# Reshaping a nanobody against a DUF4160 protein

Our starting design is a 117-residue nanobody, modelled against a helix and the N-terminal stretch of a DUF4160 domain-containing protein from Cytophagales.

Target: MPRVLTIQGYIFYFFAADCAERAHMHVKKGDASGKLWIKPDIAVFYLKGFKQKEKRQLLKLAEENIAQLTEYWDAYCNN

Starting binder: QVQLAESGGGLVQPGGSLRLSCSASGGTSRIGIMGWYRQAPGKQRELVASILVVGSGATNYADSVKGRFTISRDNVEKRVYLEMNNLKPEDTAVYYCNALGGGLEYWGQGTQVTVSS

All structures and binding effects here are computed, not measured. Numbering is sequential along each chain, without an antibody scheme.

The binder's CDR2 lies along target Gln68, Glu71, Tyr72 and Ala75. CDR1 reaches target Asn79, CDR3 meets target Pro2 and Tyr76, and the framework touches target Arg3 and Val4. Each mutant is built on and compared with the template, the best design so far. Mutations always belong to the binder.

## 1. I31T + G103S

Q: Binder Ile31 and Gly103 make backbone hydrogen bonds with target Asn79 and Tyr76, respectively. After I31T + G103S, is predicted binding up, down or flat?

A: Down. Binder Ser103 keeps its bonds, but Thr31 only grazes target Asn79, and binder Asn60 loses its bond to target Val4. These losses may explain the drop.

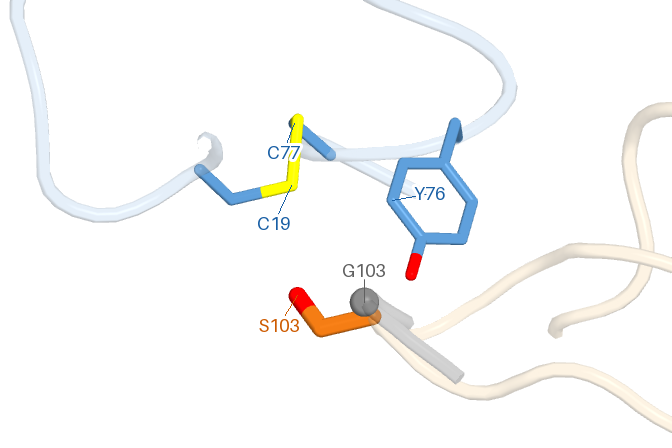
G103S beside target Cys19, Tyr76 and Cys77, with the old side chain gray, the new orange and target residues blue. Dashes in these pictures mark polar contacts in a single prediction; the discussion ignores those that don't recur across predictions.

## 2. I51L + L100N + G102V

Q: Binder Ile51 brushes target Tyr72, Leu100 rests against target Pro2 and Tyr76, and Gly102 bonds to the latter's backbone. How do these mutations affect the thermodynamic favorability of binding?

A: It is predicted to fall sharply, with no reliable pose. Polar asparagine may suit leucine's hydrophobic patch poorly, though no mutation is isolated.

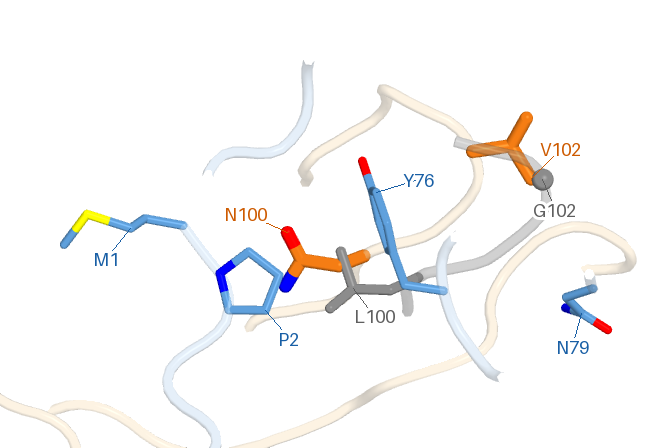
L100N + G102V near target Pro2, Tyr76 and Asn79.

## 3. S50V + G101I

Q: Binder Ser50 hydrogen-bonds to target Tyr72, and Gly101 skims target Ala75 and Tyr76. True or false: S50V + G101I costs binding.

A: True; predicted binding drops steeply, and the binder's placement is uncertain. A lost hydroxyl or a crowded CDR3 could be responsible.

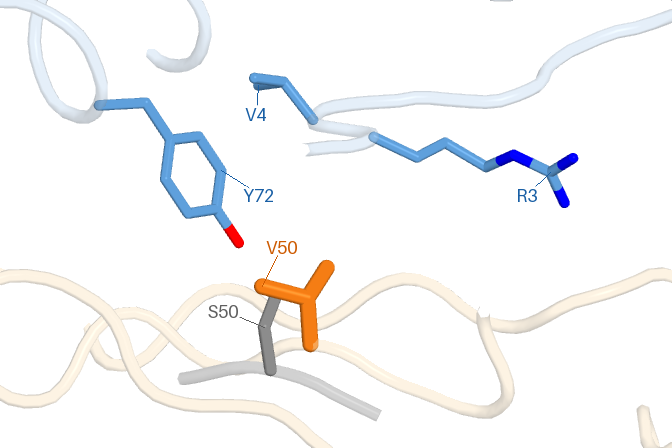
S50V near target Arg3, Val4 and Tyr72.

## 4. G55Y + G103R

Q: Binder Gly55 hardly reaches target Glu71, while Gly103 bonds to target Tyr76. Does G55Y + G103R send predicted binding up, down or nowhere?

A: Up, and this becomes the template. Binder Tyr55 covers target Glu71, Asp74 and Ala75. Binder Arg103 keeps the old bonds, meets target Cys19 and bonds to target Cys77's backbone. The framework also gains bonds to target Thr6. Both side chains plausibly fill space that glycine leaves empty.

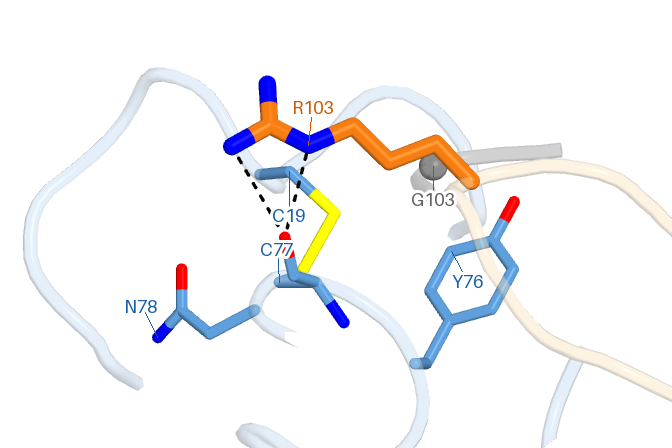
G103R near target Cys19, Tyr76 and Cys77.

## 5. R30S + V54I

Q: Binder Arg30 hydrogen-bonds to target Asn79, and Val54 sits against target Ala75. What does R30S + V54I do to the favorability of binding?

A: It rises in the prediction, and both mutations carry forward. Binder Ser30 keeps a backbone bond to target Asn79, which Ile54 now also reaches. Isoleucine's extra carbon may improve the fit, though either mutation could contribute.

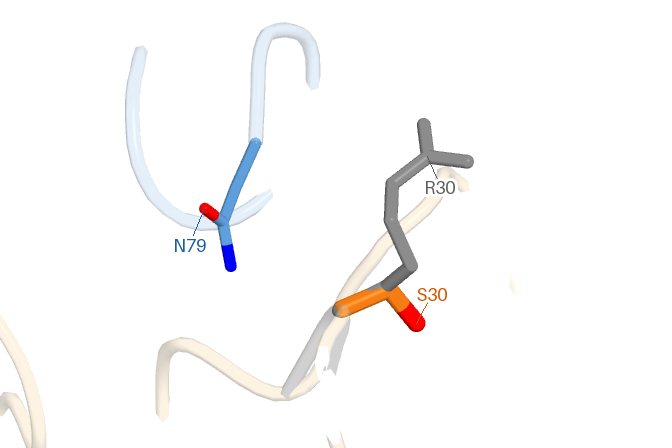
R30S beside target Asn79.

## 6. I31L + L52E + L100F

Q: Binder Ile31 now grazes target Asn79, Leu52 lies against target Glu71 and Tyr72, and Leu100 against target Pro2 and Tyr76. True or false: this mutant gives up binding.

A: True; the predicted loss is large, and no dependable pose emerges. Binder Glu52 might repel target Glu71, and phenylalanine might overfill its site.

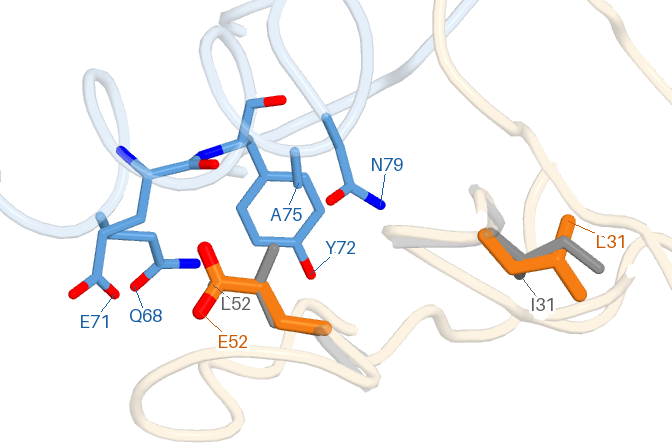
L52E + I31L, laid onto the earlier pose, near target Glu71, Tyr72 and Asn79.

## 7. S50Y + L52Y + T59F

Q: Binder Ser50 and Leu52 both contact target Tyr72, and Thr59 makes a backbone bond with target Gln68. With aromatics at all three, is predicted binding up, down or flat?

A: Far down, without a convincing pose. Three large rings may crowd CDR2.

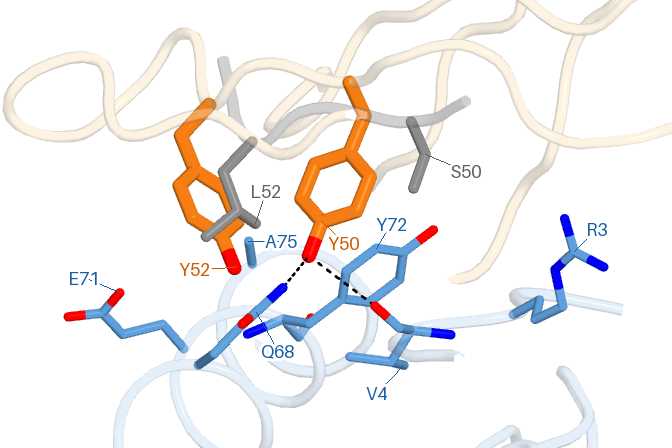
L52Y + S50Y near target Arg3, Glu71 and Tyr72.

## 8. S29R + L52P + A58L

Q: Binder Ser29 brushes target Asn79, Leu52 covers target Glu71 and Tyr72, and Ala58 contacts target Gln68 and Tyr72. How does the favorability of binding respond to these mutations?

A: The computed drop is large. Binder Arg29 finds no lasting partner, Leu58 still meets target Gln68, and Pro52 merely skims target Glu71. Binder Asn60 and Gly102 lose hydrogen bonds too, suggesting that the whole nanobody shifts.

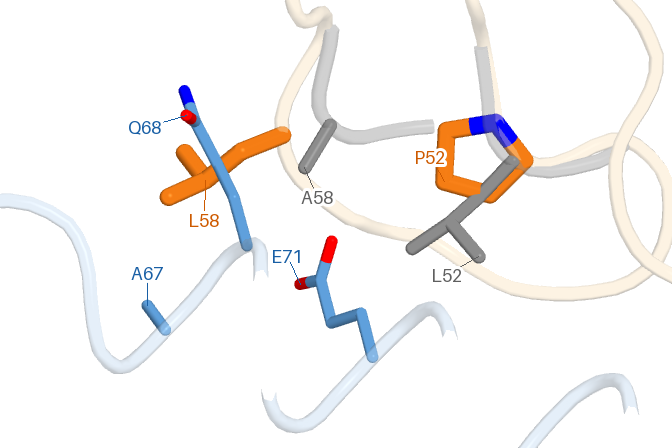
A58L + L52P near target Gln68 and Glu71, with the old binder laid onto the new pose.

## 9. S50I + L104M

Q: Binder Ser50 hydrogen-bonds to target Tyr72, and Leu104 scarcely meets target Tyr76. True or false: S50I + L104M weakens binding.

A: True, as modelled. Binder Ile50 trades the hydrogen bonds for packing against the same tyrosine, while Met104 stays peripheral. Here the packing apparently fails to compensate.

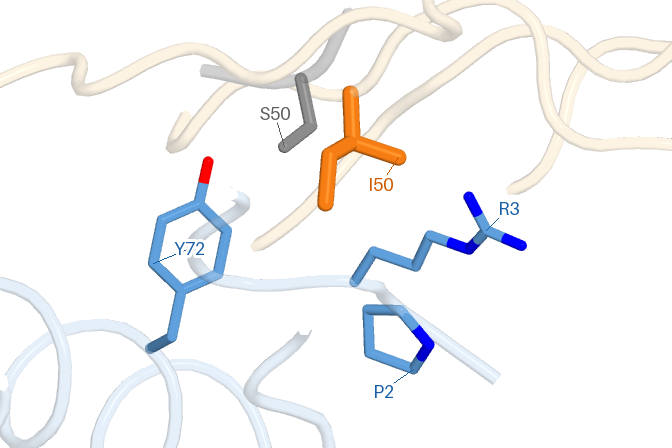
S50I near target Pro2, Arg3 and Tyr72.

## 10. I51F + L100I + G102S

Q: Binder Ile51 grazes target Tyr72, Leu100 contacts target Pro2 and Tyr76, and Gly102 bonds to the latter. Up, down or flat for this mutant's predicted binding?

A: Sharply down, with no trustworthy pose. Isoleucine's branching may fit worse than leucine's, but the other mutations are suspects too.

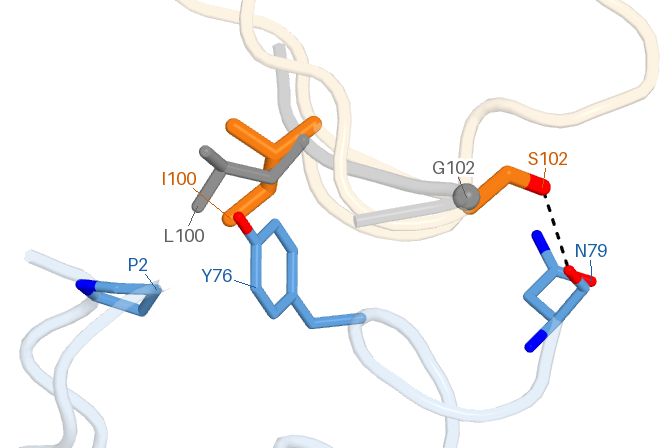
G102S + L100I near target Pro2, Tyr76 and Asn79.

## 11. Y55I + E105M

Q: Binder Tyr55 spans target Glu71, Asp74 and Ala75, and Glu105 just reaches target Met1. How does Y55I + E105M affect the favorability of binding?

A: It is predicted to fall steeply. Binder Met105 gains contact with target Pro2, but Ile55 retains only target Glu71. Losing the broad ring probably outweighs the gain.

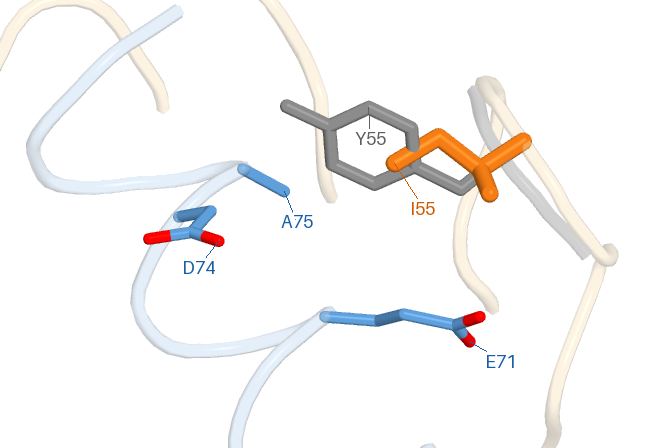
Y55I near target Glu71, Asp74 and Ala75.

## 12. S50I + T59S + L104M

Q: Binder Ser50 bonds to target Tyr72 and Thr59 to target Gln68, while Leu104 brushes target Tyr76. True or false: this trio costs binding.

A: False; predicted binding improves, giving a new template. Binder Ile50 presses against target Pro2 and Tyr72, keeping a backbone bond to the latter. Binder Ile33, Leu52 and Asn60 gain contacts, although Ser59 and Met104 hardly meet the target. Only T59S separates this from mutant 9, so it makes the difference in this setting, perhaps by letting CDR2 settle.

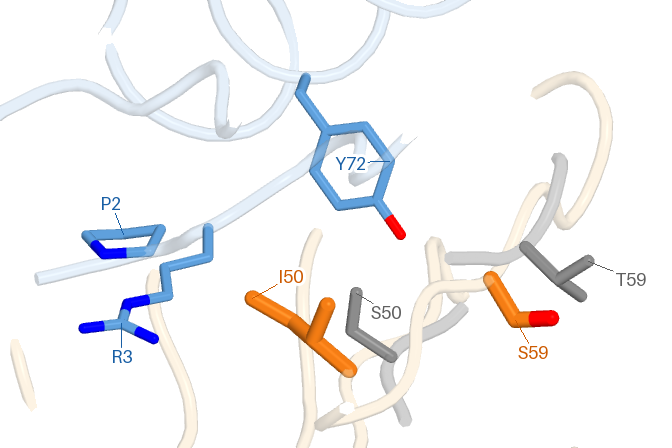
S50I + T59S with target Pro2, Arg3 and Tyr72.

## 13. S29A + G101F + R103Y

Q: Binder Ser29 and Gly101 skim the target's C-terminal end, while Arg103 engages target Cys19, Tyr76 and Cys77. What happens to the favorability of binding in this mutant?

A: It drops greatly in the prediction. Binder Ala29 and Phe101 offer little contact, and Tyr103 loses target Cys77 and the backbone pairing with target Tyr76, a likely cause.

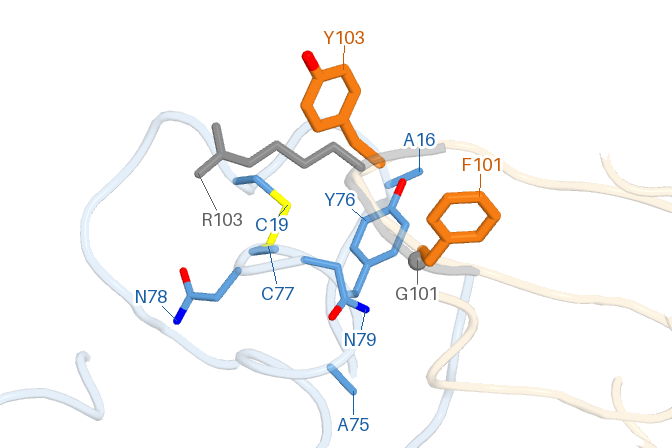
R103Y + G101F near target Cys19, Tyr76, Cys77 and Asn79.

## 14. A58P + R103L

Q: Binder Ala58 contacts target Gln68 and Tyr72, and Arg103 bonds to target Tyr76 and Cys77. After A58P + R103L, is predicted binding up, down or flat?

A: Far down, with no settled placement. Proline lacks a backbone NH and leucine's side chain cannot hydrogen-bond; either could matter.

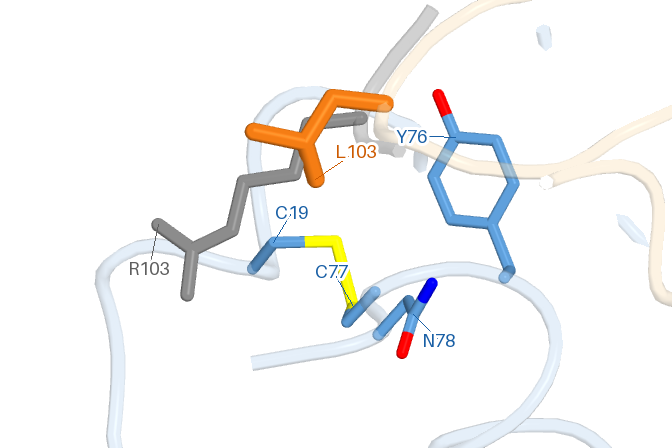
R103L near target Cys19, Tyr76 and Cys77.

## 15. S30V + G102N

Q: Binder Ser30 and Gly102 make backbone bonds with target Asn79 and Tyr76, respectively. True or false: S30V + G102N sacrifices binding.

A: False; predicted binding is about the same, and the template stays. Both bonds survive, presumably because they use the main chain. Binder Asn102 adds another to target Asn79, without evident benefit.

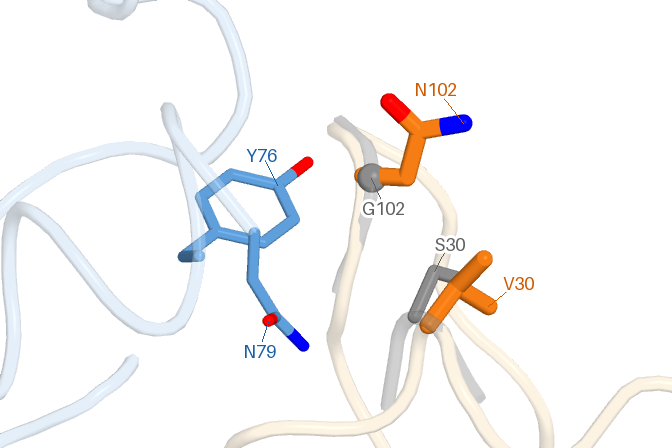
G102N + S30V near target Tyr76 and Asn79.

## 16. G32K + M104T

Q: Binder Gly32 lightly touches target Ala75 and Asn79, and Met104 grazes target Tyr76. How does G32K + M104T change the favorability of binding?

A: It is predicted to plunge, leaving no reliable pose. Such sparse contacts do not explain this; altered loop shape might.

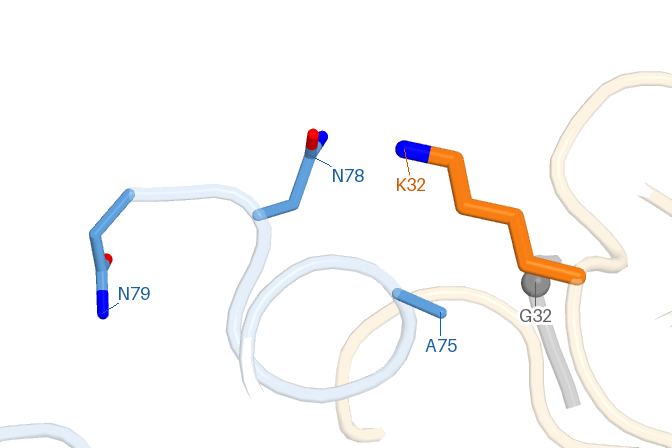
G32K near target Ala75, Asn78 and Asn79.

## 17. I50V + I54V

Q: Binder Ile50 rests against target Pro2 and Tyr72, and Ile54 against target Ala75 and Asn79. How does trimming both to valine affect the favorability of binding?

A: The computed fall is large. Binder Val50 loses target Pro2, Val54 loses target Asn79, and binder Ile33 leaves target Tyr76. Valine probably lacks the reach.

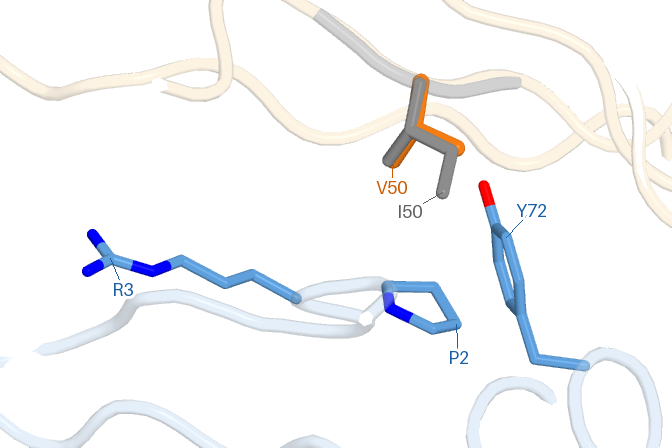
I50V near target Pro2, Arg3 and Tyr72.

## What this target wants

The best design is mutant 12, predicted to bind far better than the start, with a confidently modelled interface. It carries R30S + S50I + V54I + G55Y + T59S + G103R + L104M.

Final binder: QVQLAESGGGLVQPGGSLRLSCSASGGTSSIGIMGWYRQAPGKQRELVAIILVIYSGASNYADSVKGRFTISRDNVEKRVYLEMNNLKPEDTAVYYCNALGGRMEYWGQGTQVTVSS

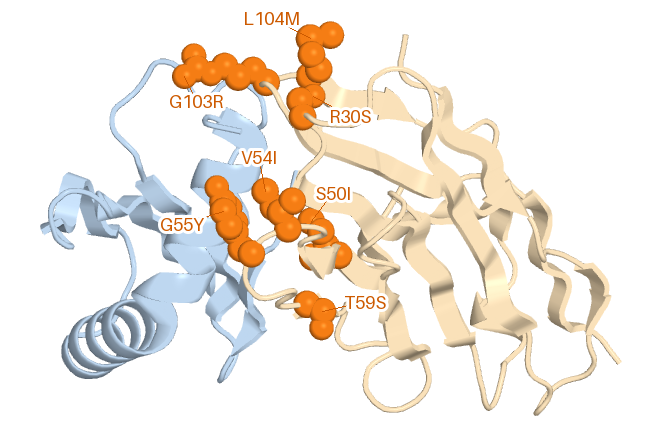
The final complex, with the target pale blue, the binder pale orange and side chains that differ from the start as orange spheres.

The predictions favor aliphatic side chains over target Pro2, Tyr72, Ala75 and Tyr76, supplied by binder Ile33, Leu52, Ile54 and Leu100, and by Ile50 when Ser59 accompanies it. They also favor a broad ring at binder position 55, lying along the helix, and a long hydrogen-bond donor at 103, reaching target Cys77. Binder Ser56 and Asn60 supply polar side-chain bonds, while positions 30 and 102 bond through the backbone and tolerate some substitution.

The predictions disfavor mutants that replace binder Leu52, Tyr55, Leu100 or Arg103, shorten Ile50 and Ile54 together, put proline in CDR2, or add bulk at Gly32 or Gly101. Each of those changes comes with other mutations, so the warnings are firmest for the combinations tried.